# Mutations in a helical minibinder against an ASCH domain-containing protein

A strand-borne tryptophan, accompanied by a phenylalanine and several charged side chains, marked the site on the target, an ASCH domain-containing protein from Alphaproteobacteria. All structures and binding outcomes described here were computed rather than measured.

Target sequence: MVSCNFKKRFAEPILAGTKAQTIRANRKRHARPGELTHLFTGMRTKYCRRLGVSVCIEATPIRMDLRQGVVFCNDGWIRSQEDLDAFAVRDGFGCWDELVAFWAAEHPGIDEFDGMLIRWQPLVAADPLAIAGAAA

Starting minibinder of 89 residues: MSERERKRERERKREESLLFIEFLREVEAAEGMERVRIAERFKRKYPDAVRRNIVFYNAIRNNVLKLTKDEIQELIEYEQRRVEILEAQ

Structure prediction before any mutation:
């Protein structure tokens, strides 16, 4: 069992199922295909929220060149604007330029990132609070 | 980190790109299963230096990535540009 923490901005796309992947630095342990992955925002804070639990379906190497606009991953060599935008949408952004701006703000001075692309079975669920409120 | 560590990292990255360019030129000149054998040879001979580009080496070794000559040339040009960027730092 592995826990993944996300910024609050990613809660909605994760819950909607439009984001079912994350890009993480290489570390000693990542989720492996078949393992449960617990998805959170605000981990280690009093505002911790569990978004859901899903099964990991992919954990593969990824390289992103943020200077030249290229992604190398299990999907292949992603380099056209159209394909970069589609990749960014799957990662929870509106387009590639938004992803690049986010990475520049979060990781100043990093032009190239080597890490792991972790994908899980998408969460496809209605808002649990809206459903609970309607039933009450 | 330290300036010395950053310099060593840039040199390692440059060497990895130069080796990958050499690999891509051999693949460009080859077809079919010969490309698989080239990938196996590079992985065997240079186990540490292929690590950065392991996705490509493995994809070609496993015969799941078939690049045209134009695509190979485009990738060589990308890697040459990366070398230029590293040298300018």

In the starting model, binder helix 5 ran along the site. Its Glu74 and Leu75 lay against target Trp77, Tyr78 reached target Asp65, and Ile85 met a target loop, while Glu79 and Arg82 formed salt bridges with target Arg63 and Glu112, respectively. On binder helix 4, Val55 rested on target Pro61 and Phe56 on target Phe72. Each step mutated the running best and was compared with it.

## Step 1: Y78I

What happened to predicted binding with Y78I was that it went down. Binder Tyr78, on helix 5, had hydrogen-bonded to target Asp65 and lain against that residue, Gln68, Val70 and Phe72. The isoleucine variant could not be placed reliably on the target, plausibly because a short hydrocarbon side chain has neither the reach nor the hydroxyl of tyrosine. The starting design remained the running best.

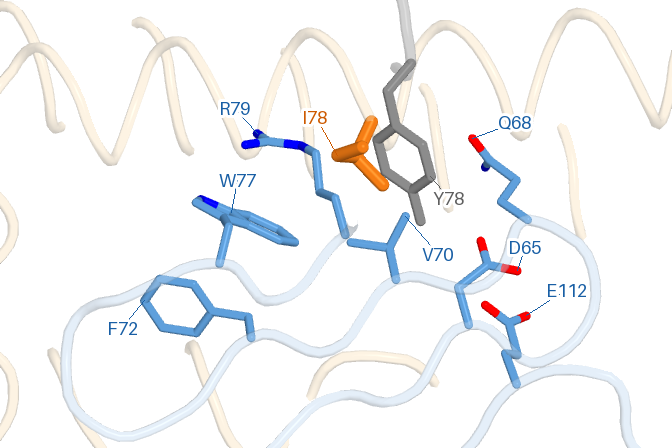
Y78I, with the old side chain in gray, the new one in orange, and target residues including Asp65, Gln68, Val70 and Phe72 in blue. Dashes in these pictures mark polar contacts in a single prediction; the text goes by what most predictions agree on, which may be fewer bonds.

## Step 2: L75I

The computed binding outlook for L75I was likely negative. Leu75, on binder helix 5, had nestled against the rings of target Phe72 and Trp77, whereas the variant gave no trustworthy complex. Isoleucine is equal in size but branches closer to the backbone, so shape or its lower helix propensity may have been responsible. Leucine was retained.

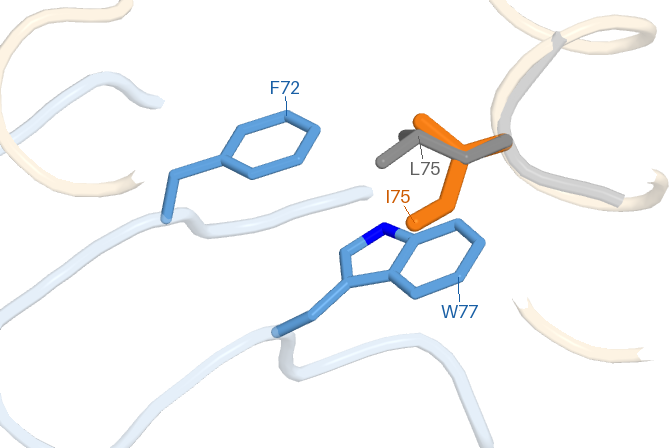
L75I laid onto the earlier design's pose, beside target Phe72 and Trp77.

## Step 3: V55I

The V55I variant seemed, in the prediction, to bind the target more strongly than the running best. On binder helix 4, valine had contacted only target Pro61, while isoleucine also reached Cys73. The added carbon probably extended nonpolar packing across the strands, enough to offset the loss of the salt bridge between binder Glu79 and target Arg63. V55I was carried forward.

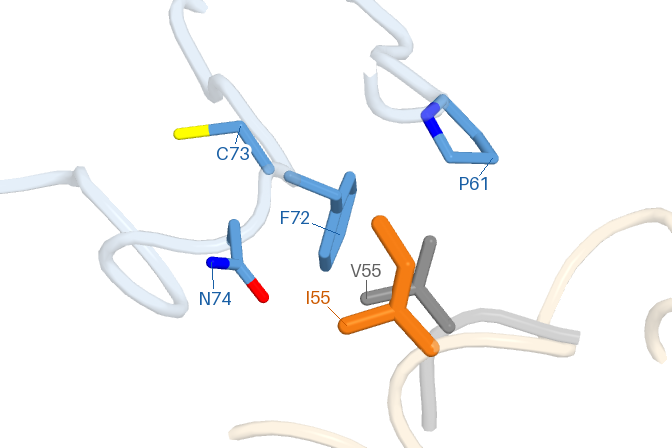
V55I with target Pro61, Phe72, Cys73 and Asn74.

## Step 4: I85V

The model indicated that if I85V were made, binding would probably be severely compromised. Ile85, late in binder helix 5, had leaned on the target loop residues Arg67 and Gln68. With valine, no dependable binding arrangement emerged. The shorter side chain may have failed to reach the carbon stems of these polar residues, and the mutation was discarded.

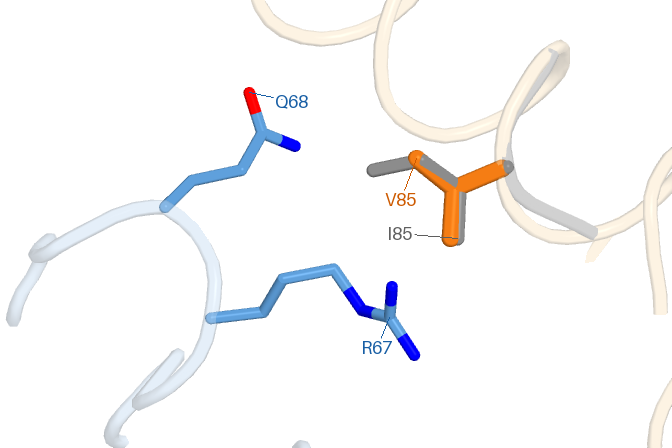
I85V laid onto the earlier design's pose, beside target Arg67 and Gln68.

## Step 5: Y78L

With Y78L, predicted binding went down sharply. The hydrogen bond to target Asp65 and the packing around Val70 and Phe72, both supplied by binder Tyr78, gave way to an uncertain pose. Leucine suits helices well, yet it failed as isoleucine had, suggesting that hydrophobic bulk alone was insufficient here. The running best was unchanged.

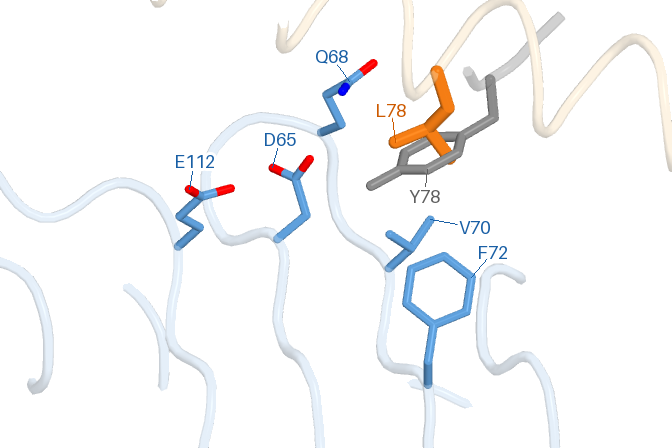
Y78L with target Asp65, Gln68, Val70, Phe72 and Glu112.

## Step 6: A59M

For A59M, the predicted binding outlook was likely positive. Neither alanine nor methionine at this position on binder helix 4 contacted the target consistently in this comparison. Elsewhere, binder Lys13 gained a salt bridge with target Glu112. Binder Arg52 lost its backbone hydrogen bond, packing and like-charge proximity to target Arg63, while binder Arg82 came close to that same positive charge. These mixed shifts offered no clear explanation. A59M joined V55I in the running best.

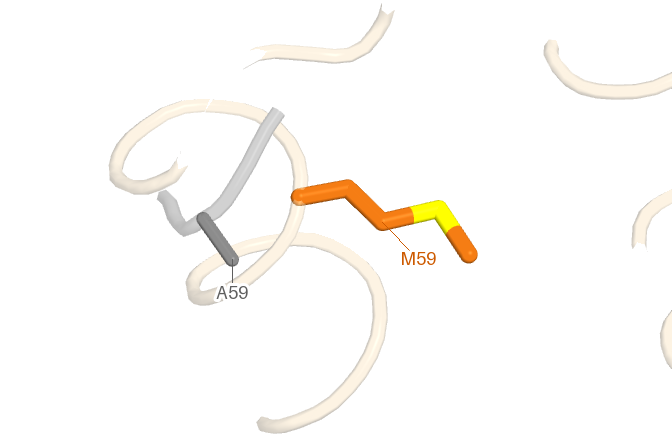
A59M, with no target residue close enough to be drawn.

## Step 7: Y78D

The Y78D variant appeared to bind far less strongly than the running best in the calculation. Binder Tyr78 had shown its earlier contacts along with a backbone hydrogen bond to target Gln68, but the aspartate variant found no convincing position. Aspartate removed the ring and would have brought a negative charge toward target Asp65, both plausible penalties. Tyrosine stayed.

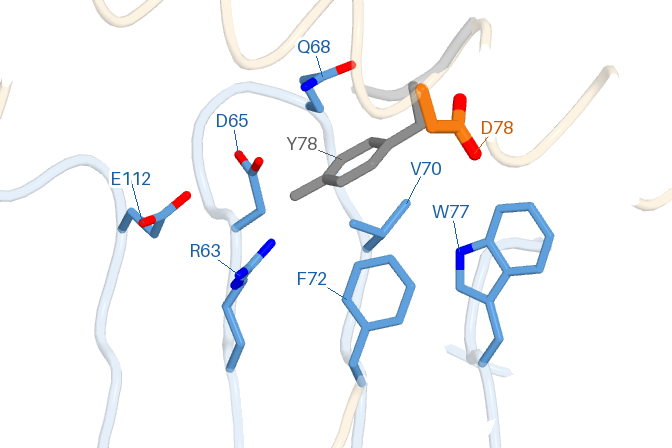
Y78D laid onto the earlier design's pose, among target residues including Asp65, Gln68, Val70 and Phe72.

## Step 8: R44K/E84R

If R44K/E84R were made, the prediction ran, binding would probably be improved. Binder positions 44, on helix 2, and 84, on helix 5, had no persistent contact with the target before or after, so contacts did not explain the gain. The first mutation preserved a positive charge and the second reversed a negative one. Neither was tested alone, and both were carried forward.

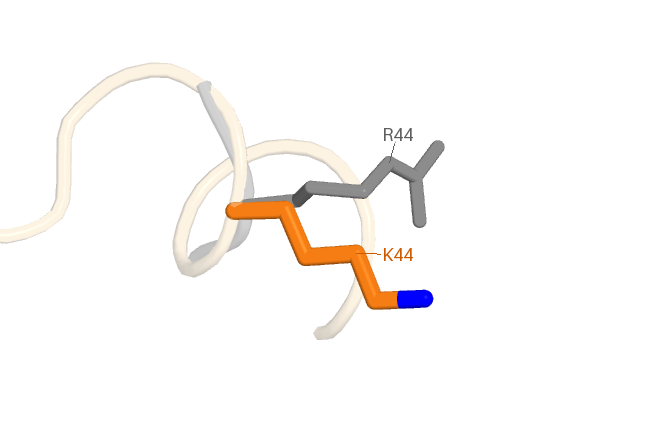
R44K, with no target residue near enough to be shown.

## Step 9: E74N

What E74N did to predicted binding was to lower it greatly. Glu74, on binder helix 5, had lain against target Trp77 and Arg79 and formed a salt bridge with the arginine. Asparagine preserved the packing but, being neutral, lost the bridge. This pointed to charge pairing as the main contribution of the glutamate, which was retained.

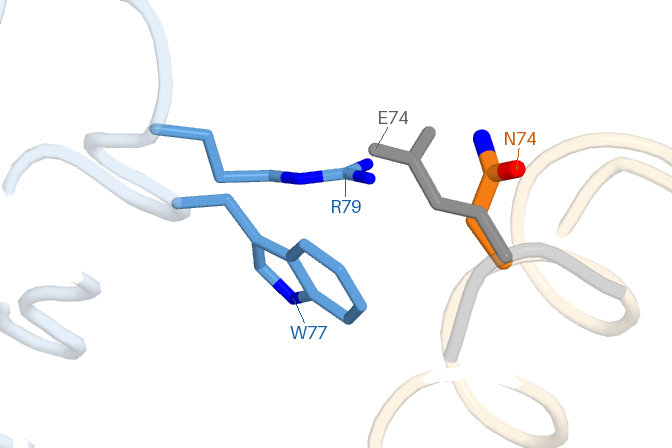
E74N with target Trp77 and Arg79.

## Step 10: N58D/E74K

The modelled binding outlook for N58D/E74K was strongly negative. Binder Asn58, on helix 4, had only grazed target Asn74, while binder Glu74 had paired with target Arg79. The placement of the double mutant was unreliable. Repulsion between lysine and Arg79 would be consistent with the preceding step, although a cost from N58D could not be excluded. Neither mutation was kept.

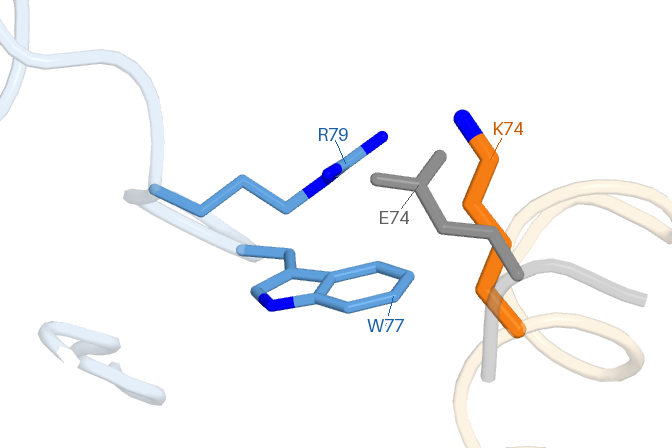
E74K with target Trp77 and Arg79.

## Step 11: Y78F

It seemed from the prediction that the Y78F variant bound much less strongly than the running best. Like binder Tyr78, phenylalanine sat against target Asp65, Gln68, Val70 and Phe72, but it made no hydrogen bond to Asp65. Because only the hydroxyl had been removed, this was the clearest evidence that the bond mattered, an inference that also fitted the isoleucine, leucine and aspartate variants. The mutation was dropped.

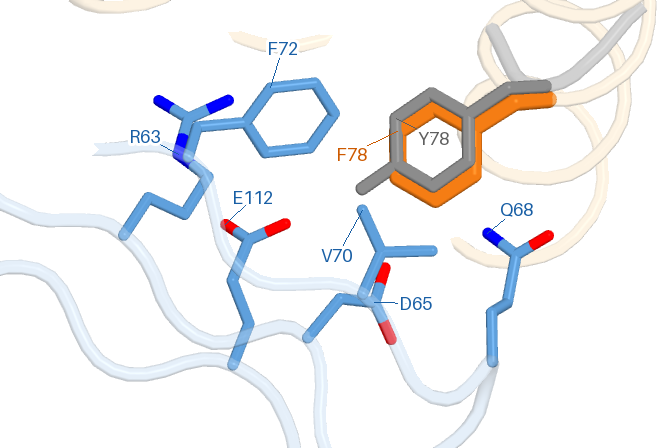
Y78F with target residues including Asp65, Gln68, Val70 and Phe72.

## Step 12: N53T

Were N53T made, binding would be expected to suffer. Binder Asn53, in the loop between helices 3 and 4, made only marginal contact with target Arg63 in this comparison, as did threonine. The contacts therefore left the decline unexplained, though the branched threonine may have suited the loop's backbone less well. Asparagine was kept.

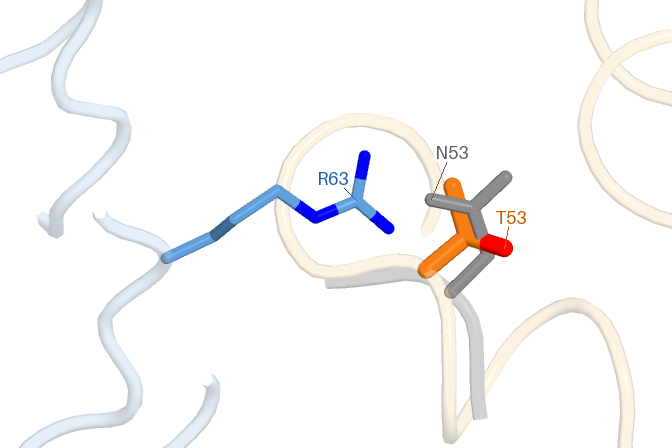
N53T with target Arg63.

## Step 13: R25E

With R25E, computed binding went up. Position 25, on binder helix 1, had no lasting contact with the target as either arginine or glutamate. Elsewhere, binder Asn58 settled against target Asn74. The charge reversal presumably acted indirectly, by a route the contacts did not reveal. R25E entered the running best.

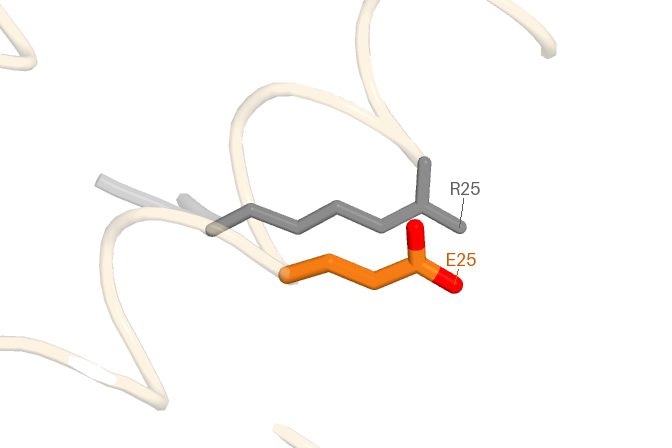
R25E, with no target residue within drawing range.

## Step 14: I55R/F56W

The predicted binding outlook for I55R/F56W was likely neutral. On binder helix 4, Ile55 had by now spread across target Pro61, Ile62, Arg63, Phe72 and Cys73. Arginine exchanged Phe72 and Cys73 for target Asp114 and Gly115, and hydrogen-bonded to the backbone of Ile62 and Gly115. Binder Trp56 met target Phe72 as the phenylalanine had.

Elsewhere, binder Met59 gained contact with target Cys73, binder Asn58 left target Asn74, and binder Asn63 shifted its hydrogen bond from the backbone of target Asp75 to that of Asn74. New polar contacts may have balanced lost packing, but the effects of the mutations could not be separated. The running best stood.

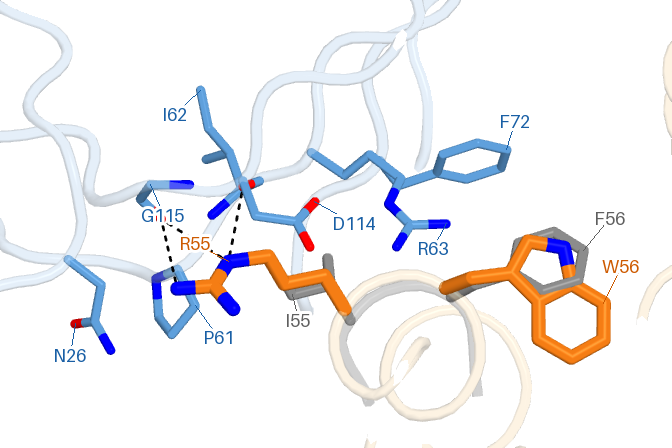
I55R/F56W with target residues including Pro61, Ile62, Phe72, Asp114 and Gly115.

## Step 15: E71D

As modelled, the E71D variant seemed to bind about as strongly as the running best. Binder Glu71, on helix 5, merely brushed target Trp77 and Arg79, and aspartate did likewise. Shortening a peripheral side chain while preserving its charge apparently mattered little, and the mutation was not adopted.

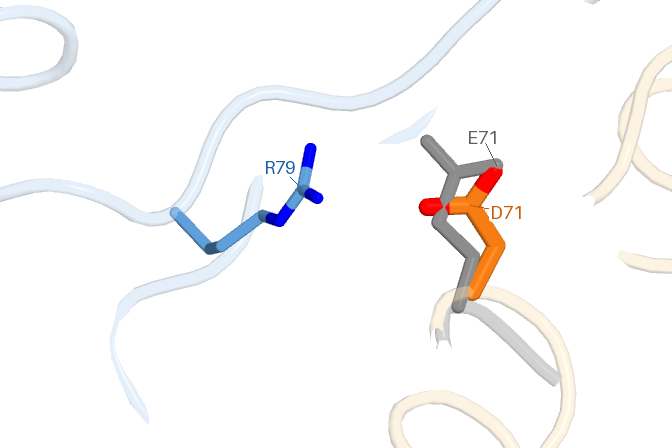
E71D with target Arg79.

## Step 16: R52E

If R52E were made, predicted binding would probably be untouched. Arginine and glutamate at this position on binder helix 3 each formed a backbone hydrogen bond with target Arg63, which may explain why the charge could be reversed. Binder Asn63 lost its hydrogen bond to the backbone of target Asp75 without an evident net cost. The running best kept Arg52.

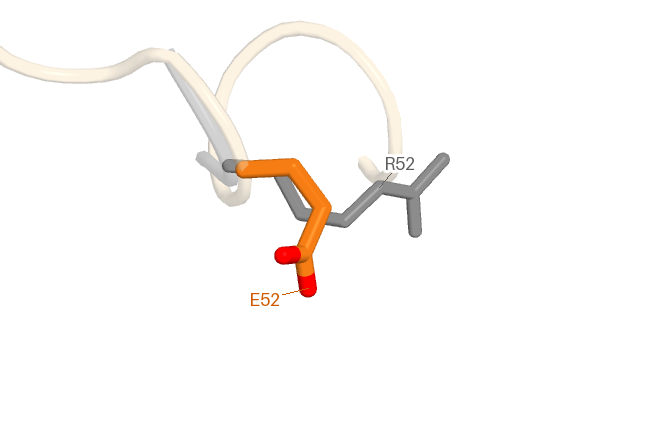
R52E, with no target residue close enough to appear.

## The final design: R25E/R44K/V55I/A59M/E84R

The best design overall emerged from step 13. It was predicted to bind far better than the starting design, and its interface was modelled with confidence.

Final sequence: MSERERKRERERKREESLLFIEFLEEVEAAEGMERVRIAERFKKKYPDAVRRNIIFYNMIRNNVLKLTKDEIQELIEYEQRRVRILEAQ

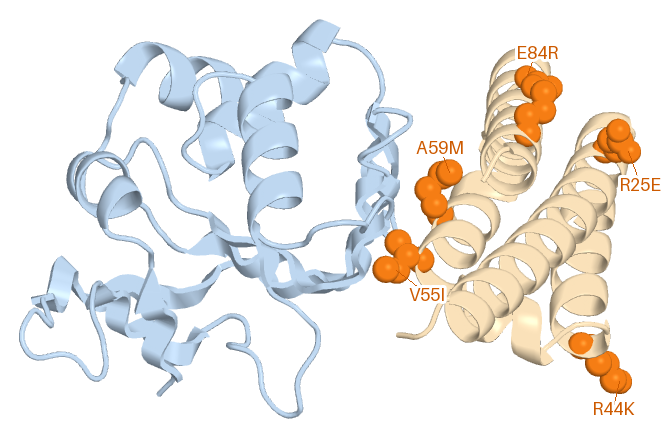
The whole final complex, with the target in pale blue, the binder in pale orange and the side chains that differ from the start as orange spheres.

## What the predictions favored at this site

On binder helix 5, the predictions favored a tyrosine at 78, with its hydroxyl on target Asp65 and its ring against Val70 and Phe72, and a negatively charged glutamate at 74 opposite target Arg79. They also favored leucine at 75 against target Trp77 and isoleucine at 85 against target Arg67 and Gln68.

On binder helix 4, isoleucine was preferred to valine at 55, beside an aromatic residue at 56. In the final model, binder Met59 lay against target Phe72, Gly76 and Trp77, while binder Asn58, Asn62 and Asn63 hydrogen-bonded to the target loop at Asn74 and Asp75. Binder positions 52 and 71 tolerated the mutations tried, and R25E and R44K/E84R helped without direct contact.

The predictions argued against replacing binder Tyr78, even with phenylalanine, against removing the negative charge at 74, and against threonine at 53. They also disfavored rebranching binder Leu75 or shortening Ile85, which suggested that this surface rewarded precise side-chain shape and well-placed polar partners more than hydrophobicity alone.